Substitutions in a nanobody that faces a BrnT family toxin

The target is a bacterial BrnT family toxin, with this sequence: MTRHSKKRLFPEPIEFDWDEGNADKNWIRHHVSQNEAEFVFFNEPKFVFNDATHSKNEKRFVCLGKTRQGRHLFVSFIIREQKIRVISARDMTTKEHQEFDKYEKENS
The starting nanobody, numbered sequentially along the chain: EVQLVESGGGTVQPGGSLRLSCEVSGTLSIIAAFGWDRQAPGKQRELVATINVFDDTDYADSVKGRFAISRDKDKNTVYLEMNNLKPEDTAVYYCDVEQPTRRDNELETSWGQGTQVTVSS

A model of the two together, with the target as the first chain:
């Protein structure tokens, strides 16, 4: 007999944890603004799942989604004190875009 | 309803090898990740290996370099190749999958009944 459990990946209401450690790095590295990264979490559809990389103290997640202008982003994040802390935000790779397209078709 | 069937367990001598398989059926939804957990008698269930939709893998420290997770991209099948097996690897091994639900912000983990692996002389 197959067993199941369900888990929400980030809390509601959606709030973000920005500080000097993460505020500007995605702009510098990938030209992704805080607003672009945040919009992905409010937009539909979005594909949210666990990051395979283990963190000693904090579980990491990925959100694949689109900005207001249709830019396809990969956003890595953790949950800290009931808020979303963005670790990395960048454009999707070709492989990631293909998987997002499959997800989008299933949920359209 | 999703079904997971583990197979390939058995009894093997220390230093031996086994290959576990898991067939996932009864779902047309995308699978975000496959995993293998294990539980030894009297111990808590522990994560052994994961492979996500992008083929990124991760392993428990106790099995790194000895175990390899893989999947068949054309089927919903995941494998665990176990080499240089040790008595402490004795456990029931469970296959699991994570899938998005209808809610954007939710994953469902499903797992099977497990397959026994015994490492003894």
């Amino acid at each position: 007999m197959t067993r199941h459990s369900k888990k929400r990946l980030f809390p509601e209401p959606i709030e973000f944890d920005w500080d000097e450690g993460n505020a500007d790095k995605n702009w510098i590295r990938h030209h992704v603004s805080q607003n672009e990264a945040e919009f992905v979490f409010f937009n539909e559809p979005k594909f949210v799942f666990n990051d395979a990389t283990h963190s000693k103290n904090e579980k990491r997640f990925v959100c694949l989604g689109k900005t207001r202008q249709g830019r396809h982003l990969f956003v890595s994040f953790i949950i800290r004190e009931q808020k979303i802390r963005v670790i990395s935000a960048r454009d999707m790779t070709t492989k990631e875009h293909q998987e997002f397209d499959k997800y989008e078709k299933e949920n359209s | 309803e999703v079904q997971l069937v583990e197979s390939g367990g058995g009894t093997v001598q220390p230093g031996g090898s086994l290959r576990l398989s898991c067939e996932v059926s009864g779902t047309l939804s995308i699978i975000a990740a496959f995993g293998w957990d294990r539980q030894a008698p009297g111990k808590q269930r522990e994560l052994v290996a994961t492979i996500n939709v992008f083929d990124d893998t991760d392993y428990a420290d106790s099995v790194k370099g000895r175990f390899a997770i893989s999947r068949d991209k054309d089927k919903n099948t995941v494998y665990l190749e176990m080499n240089n097996l040790k008595p402490e690897d004795t456990a029931v091994y469970y296959c699991d999958v994570e899938q998005p639900t209808r809610r954007d912000n939710e994953l469902e983990t499903s797992w099977g009944q497990g397959t026994q692996v015994t490492v003894s002389s």
Every structure and every effect on binding described here is computed, coming from a model's scoring of the interface and not from any measurement.

The first design carries the substitution E98R, early in CDR3 of the nanobody. By the score it is inferior to its parent, the best-scoring design so far, which at this point is the starting nanobody; the parent is kept. In the parent, the binder's Glu98 hydrogen-bonds to the target's Asn50. The model finds no reliable placement for Arg98, so that bond can no longer be counted on. A likely reason is the reversal of charge, together with a longer side chain, at a spot that suits glutamate.

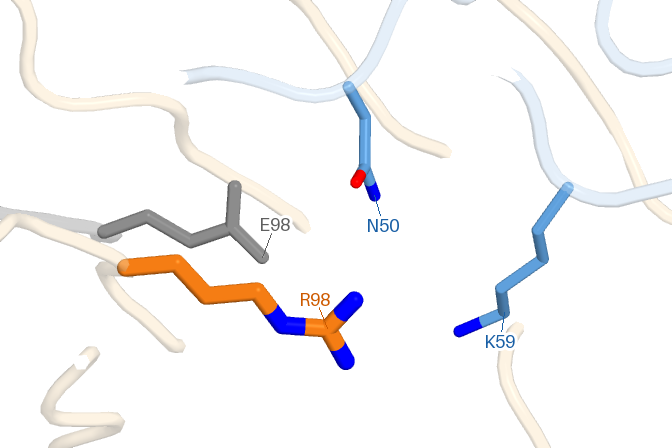
Close-up of E98R, with the old side chain in gray, the new one in orange, and the target's Asn50 and Lys59 in blue. Each close-up shows one of several predicted models, with close polar atoms joined by dashes; the discussion ignores those that don't recur across predictions.

The next design combines E98S and P100Y, two positions apart in CDR3. It scores level with the parent, which stays in place. Ser98 is too short to keep a lasting contact, so the hydrogen bond to target Asn50 goes. Pro100 touches target Phe47 and Tyr103; Tyr100 keeps Phe47 and adds Leu9 and Val48. In CDR1, binder Ile30 loses its contacts with target Glu106, while Ala32 and Ala33 move toward Asn50. The new aromatic contacts may offset the lost polar one, but the pair doesn't show what either substitution does alone.

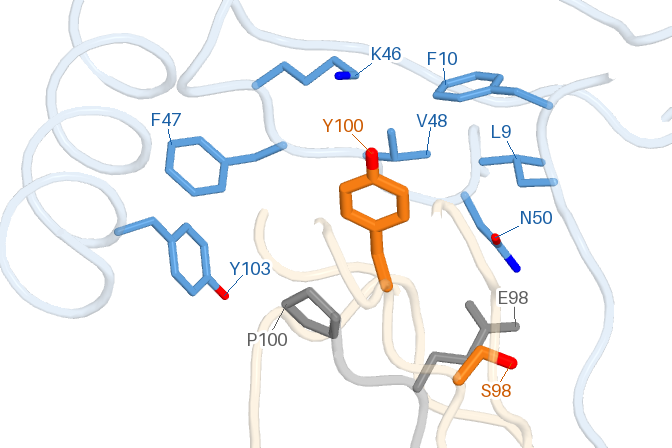
Close-up of P100Y and E98S, old side chains gray and new ones orange, with the target's Leu9, Phe10, Lys46, Phe47, Val48, Asn50 and Tyr103 in blue.

L107E and E108D come together in the next design, side by side in the later part of CDR3. The result is a large predicted loss, and the parent remains. Leu107 pairs backbone to backbone with target Lys7 and rests its side chain on Leu9 and Phe49, while Glu108 lies against His4 and Lys6. Neither replacement is modelled with enough certainty for its contacts to be read. Putting a charged side chain where leucine met hydrophobic residues is a plausible cause, though E108D is also present.

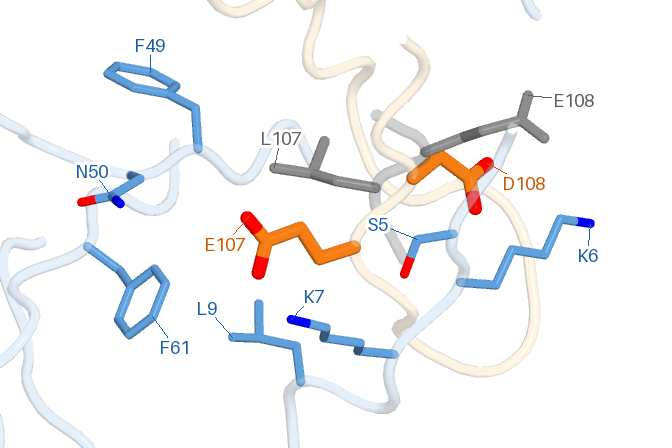
Close-up of L107E and E108D, old side chains gray and new ones orange, with the target's Ser5, Lys6, Lys7, Leu9, Phe49, Asn50 and Phe61 in blue.

E108D then appears on its own. It underperforms the parent in silico, a plain loss, so nothing is carried forward. Asp108 still reaches target Lys6 but no longer His4. Elsewhere, Ile30 gives up its backbone hydrogen bond to target Glu106 and Asp58 its bond to His54. The charge is unchanged, so the shorter side chain is the likely difference. Because this loss is smaller than that of the preceding pair, L107E probably adds harm of its own.

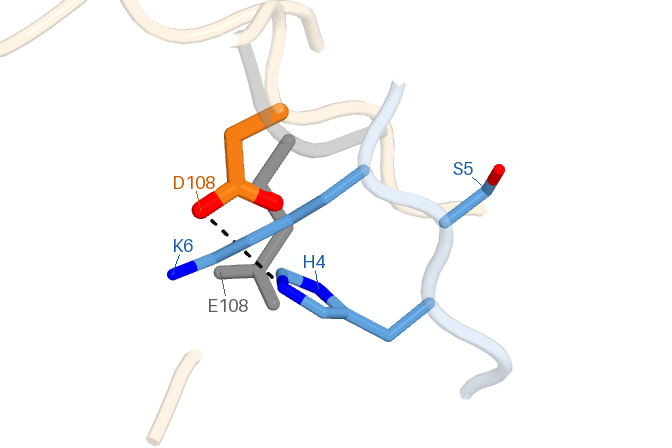
Close-up of E108D, with the old side chain gray, the new one orange, and the target's His4, Ser5 and Lys6 in blue.

The following design joins D55G, in CDR2, with T109S, near the end of CDR3. It is predicted to destabilize the complex, and the parent is retained. Asp55 forms a salt bridge with target Lys95, and glycine, having no side chain, leaves nothing in its place. Position 109 looks undisturbed: serine keeps the backbone-to-backbone hydrogen bond with target Ser5 that threonine makes. Some CDR1 contacts with Glu106 and Phe47 also disappear. The missing salt bridge is the more visible change, but the two substitutions are not separated.

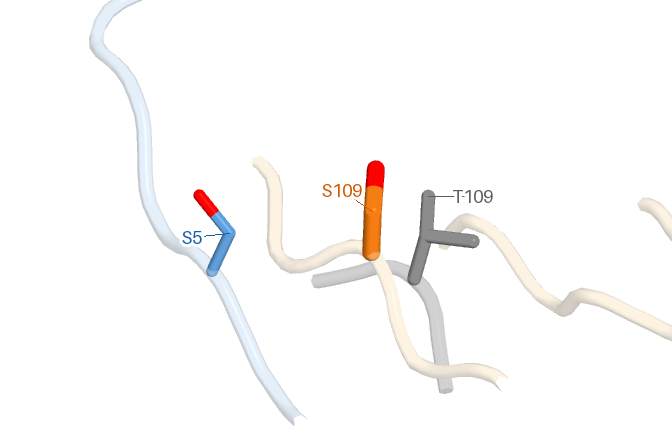
Close-up of T109S, with the old side chain gray, the new one orange, and the target's Ser5 in blue.

L28P in CDR1 and N52S in CDR2 make up the next design. There is no predicted change of note, and the parent stands. Both residues sit at the margin of the interface. Leu28 only grazes target Glu106, and Pro28 does the same; Asn52 brushes Phe49 and Ala52, and Ser52 has no lasting contact. Nearby, binder Asp56 comes to rest on Thr53 as Asp58 drops its hydrogen bond to His54. With so little contact at stake, a flat result is unsurprising.

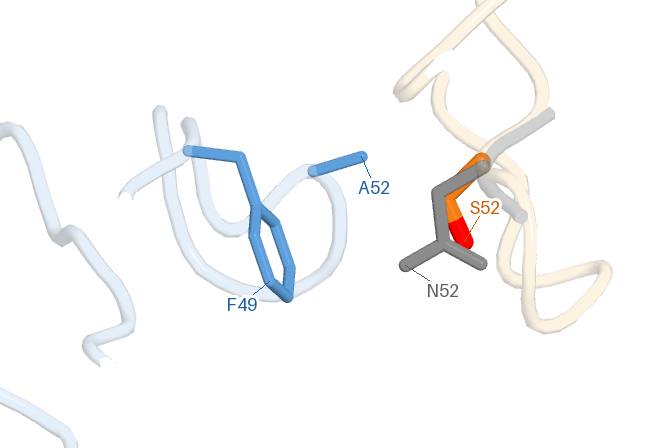
Close-up of N52S, with the old side chain gray, the new one orange, and the target's Phe49 and Ala52 in blue.

Next come S29N in CDR1 and V53P in CDR2. By the score this design is inferior to the parent, which is kept. Asn29 does more than Ser29, which only skims Glu106: it hydrogen-bonds to target Tyr103 and lies against it. Pro53 moves from Glu99 to Phe49. Meanwhile Ile30 loses its contact with Phe47 and its backbone hydrogen bond to Glu106, and Ala32 also leaves Phe47. The new contacts may cost more in the rest of CDR1 than they return, but the model doesn't settle which substitution is to blame.

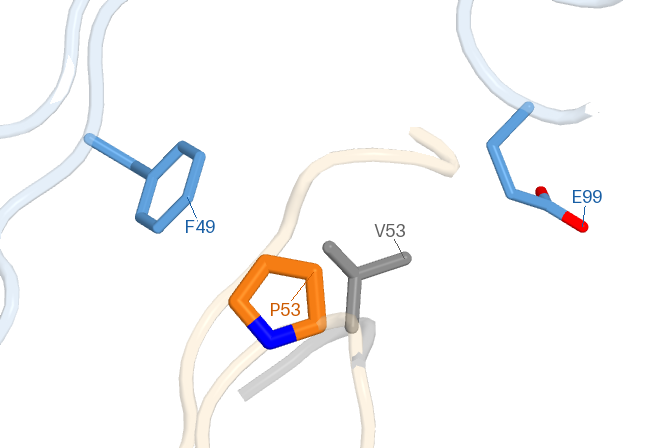
Close-up of V53P, with the old side chain gray, the new one orange, and the target's Phe49 and Glu99 in blue.

F54G, at the tip of CDR2, is paired with S110V, at the end of CDR3. The complex is predicted to be strongly destabilized, and the parent is unchanged. Phe54 is among the best-connected residues of the binder: it lies against target Phe49, Leu64, Lys95, Glu96 and Glu99, and its backbone hydrogen-bonds to Lys95. Ser110 hydrogen-bonds to His4. Neither new residue has a dependable modelled position. Glycine removes the whole aromatic ring and valine cannot replace serine's hydrogen bond, so both may contribute.

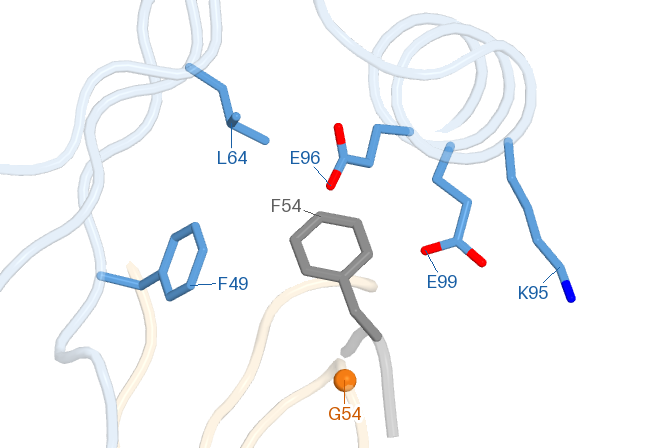
Close-up of F54G, with the old side chain gray, the new one orange, and the target's Phe49, Leu64, Lys95, Glu96 and Glu99 in blue.

The same CDR2 position changes again in a design with S29A and F54Y. This too is a large predicted loss, and the parent is retained. Ser29 has little contact to lose, whereas Phe54 has the broad set just described. Tyrosine keeps the aromatic ring and adds a hydroxyl group, yet neither it nor Ala29 is placed with confidence. One possibility is that the site has no good room for that extra polar group, but S29A is present as well and the contacts can't decide.

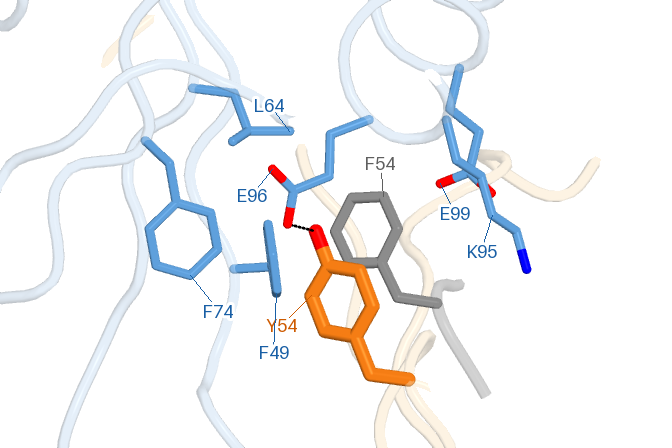
Close-up of F54Y, with the old side chain gray, the new one orange, and the target's Phe49, Leu64, Phe74, Lys95, Glu96 and Glu99 in blue.

T109L and S110Y, neighbors at the end of CDR3, form the next design. It underperforms the parent in silico and is not carried forward. Leu109 preserves the backbone pairing with target Ser5. Tyr110 lies against Thr2 and His4, but the hydrogen bond that Ser110 makes to His4 is gone. Further off, Glu98 loses its bond to Asn50, Asp58 its bond to His54, and Ile30 its backbone bond to Glu106. The bulkier side chains may disturb their surroundings, at the expense of these polar contacts.

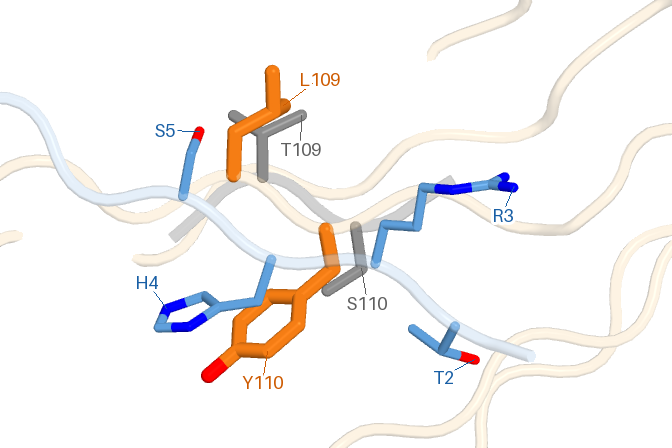
Close-up of S110Y and T109L, old side chains gray and new ones orange, with the target's Thr2, Arg3, His4 and Ser5 in blue.

In the next design, D56Y in CDR2 accompanies N105W in CDR3. The outcome is a predicted loss, and the parent stays. Asp56 merely brushes target Ala52. Asn105 is far more engaged: it pairs backbone to backbone with Leu9, its side chain hydrogen-bonds to the backbone of Leu9 and Phe10, and it rests on both residues. The model can't place either new side chain reliably. Tryptophan lacks asparagine's compact amide and is much larger, which may explain the loss, although D56Y can't be excluded.

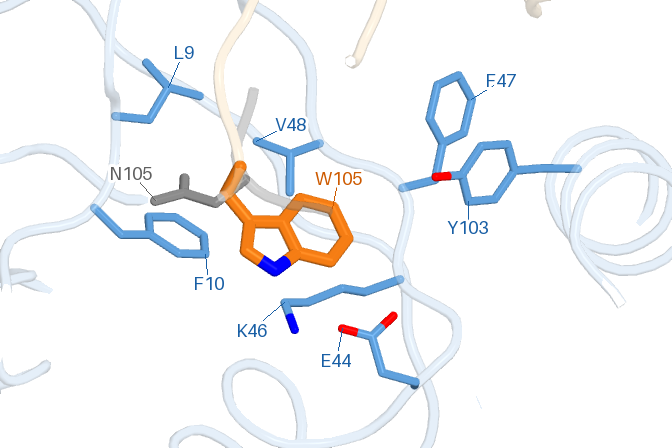
Close-up of N105W, with the old side chain gray, the new one orange, and the target's Leu9, Phe10, Glu44, Lys46, Phe47, Val48 and Tyr103 in blue.

Position 105 changes once more, with I30T in CDR1 and N105L in CDR3. The complex is predicted to be much less stable than the parent, which remains in place. Ile30 touches target Phe47, Tyr103 and Glu106 and makes a backbone hydrogen bond to Glu106; Asn105 has the contacts with Leu9 and Phe10 already described. No trustworthy position emerges for either replacement. Leucine is close to asparagine in size but cannot form its side-chain hydrogen bonds, a probable part of the loss, with I30T's share unknown.

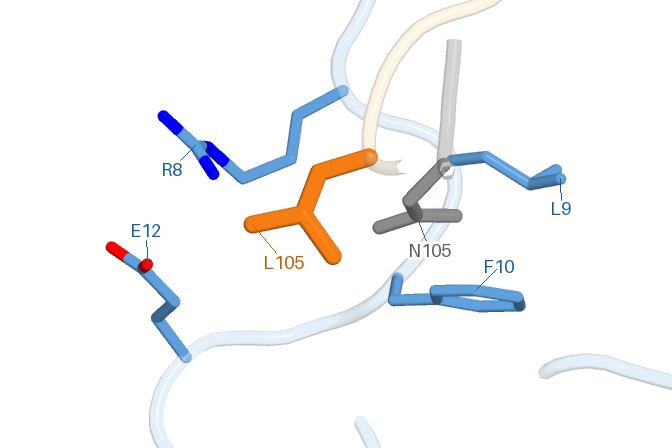
Close-up of N105L, with the old side chain gray, the new one orange, and the target's Arg8, Leu9, Phe10 and Glu12 in blue.

L28N, in CDR1, comes alone. It is neither superior nor inferior by the score, and the parent is kept. Asn28 grazes target Glu106 just as Leu28 does. The only shifts are in CDR2, where Asp56 settles on Thr53 and Asp58 loses its hydrogen bond to His54. Position 28 is probably too peripheral for the change in polarity to matter.

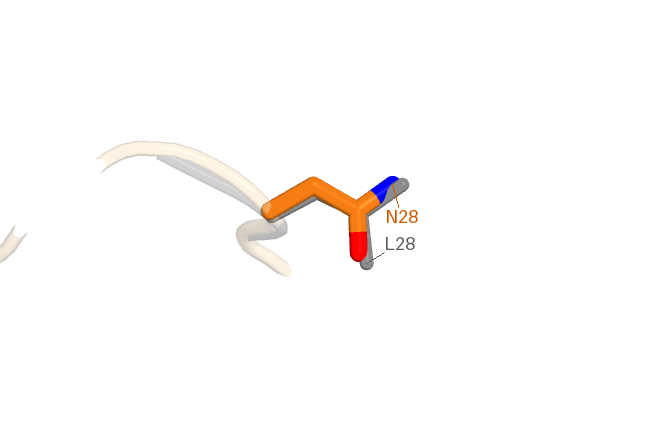
Close-up of L28N, with the old side chain gray and the new one orange, and no target residue near enough to be drawn.

A32L in CDR1 and S110L at the end of CDR3 are combined next. The design is far inferior by the score, and the parent holds. Ala32 rests on target Phe47, and Ser110 hydrogen-bonds to His4; after the change, neither position can be read with confidence. Both substitutions put a larger hydrophobic side chain in place of a small one, so crowding is a reasonable suspicion at either site, and the loss can't be divided between them.

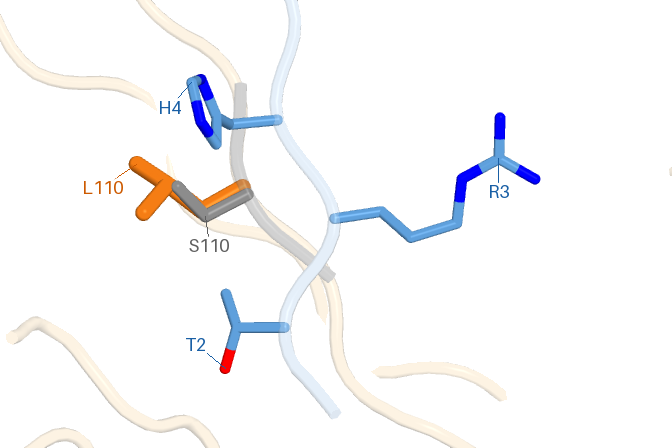
Close-up of S110L, with the old side chain gray, the new one orange, and the target's Thr2, Arg3 and His4 in blue.

The next design has E106L and S110R, both in CDR3. It shows a large predicted loss, and the parent is again retained. Glu106 lies against target Lys6, and Ser110 holds its hydrogen bond to His4. Neither Leu106 nor Arg110 receives a reliable position. The pair removes a negative charge and adds a positive one beside a strand rich in basic residues, which is a likely source of trouble, though not one that can be pinned to a single substitution.

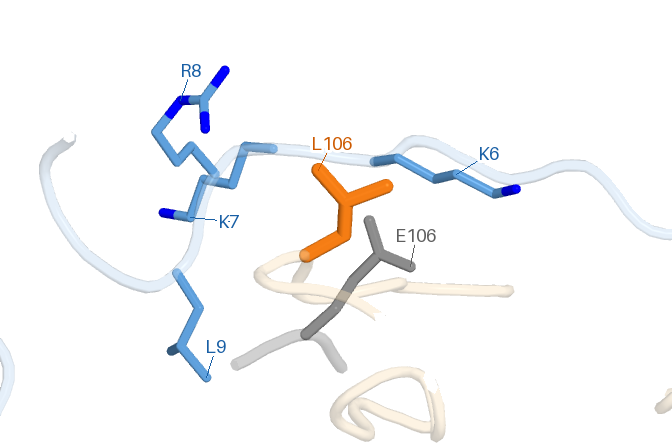
Close-up of E106L, with the old side chain gray, the new one orange, and the target's Lys6, Lys7, Arg8 and Leu9 in blue.

A33T in CDR1 and P100Y in CDR3 come next. This design outperforms the parent in silico, a plain gain, and becomes the new parent. Ala33 had no lasting contact, while Thr33 lies against target Asn50. Pro100 touched Phe47 and Tyr103; Tyr100 instead covers Leu9, Phe10 and Val48. Ile31 picks up Phe47 and Tyr103, as Ile30 gives up Phe47 and its backbone bond to Glu106. The wide aromatic ring probably suits these hydrophobic neighbors, but P100Y only drew level beside E98S, so the gain belongs to the pair.

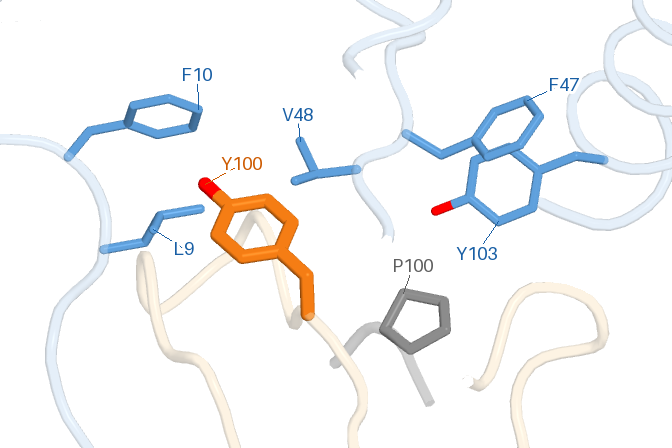
Close-up of P100Y, with the old side chain gray, the new one orange, and the target's Leu9, Phe10, Phe47, Val48 and Tyr103 in blue.

On that parent, N52T in CDR2 is joined by R102F in the middle of CDR3. The combination is predicted to stabilize the complex, and it is carried forward. Asn52 touched target Phe49 and hydrogen-bonded to the backbone of Asn50; Thr52 gives up the bond but rests on Phe49 and Ala52. Arg102 had a salt bridge with Glu44 and a hydrogen bond to Tyr103, whereas Phe102 lies across Glu44, Pro45, Lys46 and Asn107. Broader contact may outweigh the lost polar bonds, though the two substitutions are not tested apart.

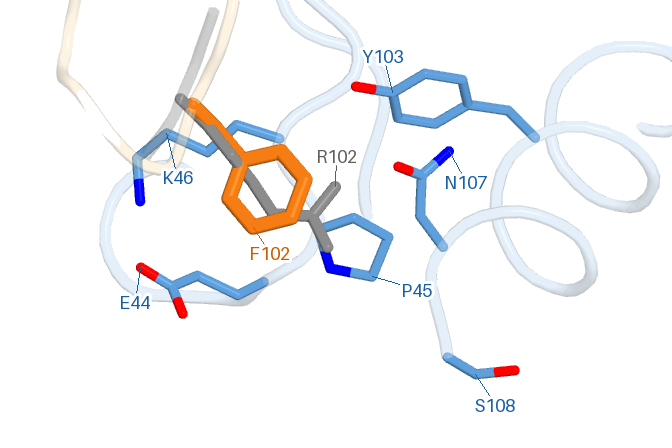
Close-up of R102F, with the old side chain gray, the new one orange, and the target's Glu44, Pro45, Lys46, Tyr103, Asn107 and Ser108 in blue.

I30R, in CDR1, is a single substitution on the updated parent. It brings a predicted gain and becomes the parent in turn. Ile30 rested on target Lys102 and Tyr103. Arg30 stays on Tyr103, adds contact with Glu106, and forms salt bridges with both Glu99 and Glu106. It also sits near Lys102, a like charge that should count against it. Two acidic partners probably outweigh one basic neighbor, and here the gain can be credited to the one change.

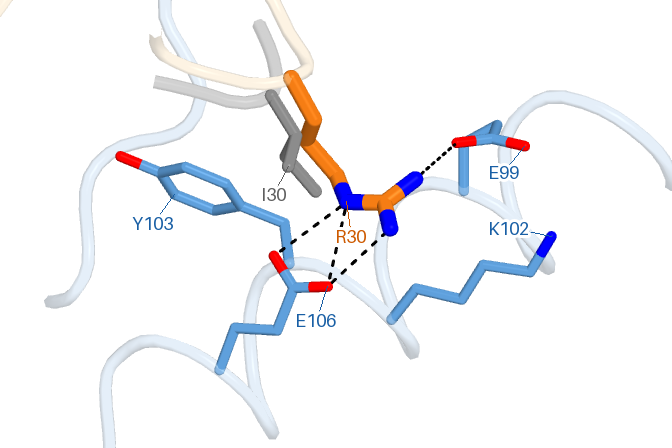
Close-up of I30R, with the old side chain gray, the new one orange, and the target's Glu99, Lys102, Tyr103 and Glu106 in blue.

I31N, at the adjacent CDR1 position, follows. Its score is essentially that of the parent, which is kept. Ile31 touches target Phe47 and Tyr103; Asn31 keeps Phe47 and hydrogen-bonds to the backbone of Val48. Arg30 and Phe102 each gain a contact, while Thr50, Phe54 and Tyr100 each lose one. The new polar bond seems to be balanced by hydrophobic contact given up around it.

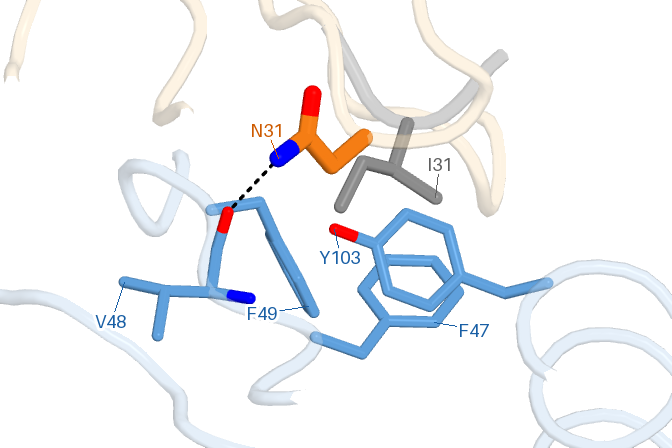
Close-up of I31N, with the old side chain gray, the new one orange, and the target's Phe47, Val48, Phe49 and Tyr103 in blue.

The best design overall is therefore the one completed by I30R. It carries I30R, A33T, N52T, P100Y and R102F, and is predicted to be far superior to the starting nanobody.

Sequence of the best design: EVQLVESGGGTVQPGGSLRLSCEVSGTLSRIATFGWDRQAPGKQRELVATITVFDDTDYADSVKGRFAISRDKDKNTVYLEMNNLKPEDTAVYYCDVEQYTFRDNELETSWGQGTQVTVSS

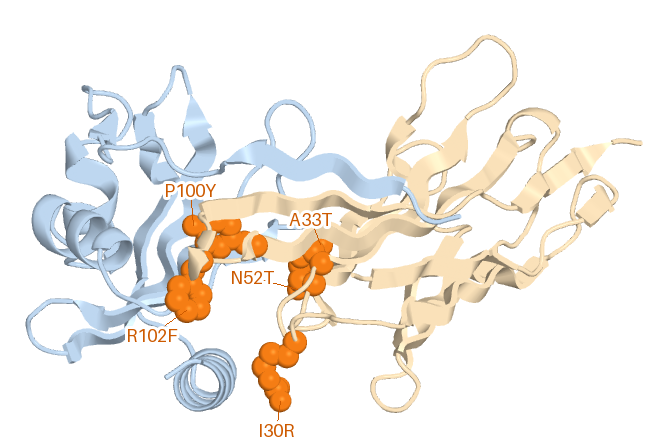
The whole complex of the best design, target in pale blue and binder in pale orange, with the side chains that differ from the start shown as orange spheres.

Taken together, the predictions favor a binder that matches three kinds of surface on this target. The first is the basic strand around Lys6. Here the later part of CDR3 pairs with the target backbone through Leu107 and Thr109, and acidic side chains suit the lysine. Glu108 is worth keeping at full length, since aspartate alone is predicted to be worse. Glu106 also appears useful, though its only replacement came alongside another change. Leucine fits position 107, and a charge there looks harmful. At 110, a small serine that can hydrogen-bond to His4 is favored: valine, tyrosine, leucine and arginine all appear in losing designs, though always with a partner.

The second is the hydrophobic ground formed by Leu9, Phe10, Phe47, Val48 and Phe49, with Pro45 at its edge. Aromatic side chains at 100 and 102 are favored here, but only as parts of winning pairs. Phe54 seems central, as both glycine and tyrosine accompany large losses. Asn105 is best left alone, because its amide bonds to the target backbone and neither tryptophan nor leucine replaces it. Glu98 should not become arginine; in the best design it bonds to Asn50 and forms a salt bridge with Lys59.

The third is the acidic helix face at Glu99 and Glu106, where a long, positively charged side chain at position 30 is the clearest single gain. Small residues at 33 and 52 accept threonine in winning pairs, and position 31 tolerates either isoleucine or asparagine. Position 28 offers little leverage. What the predictions advise against is reversing charge opposite a charged partner, placing bulk where a small residue fits, and giving up side-chain bonds to the target's backbone without gaining broad contact in return.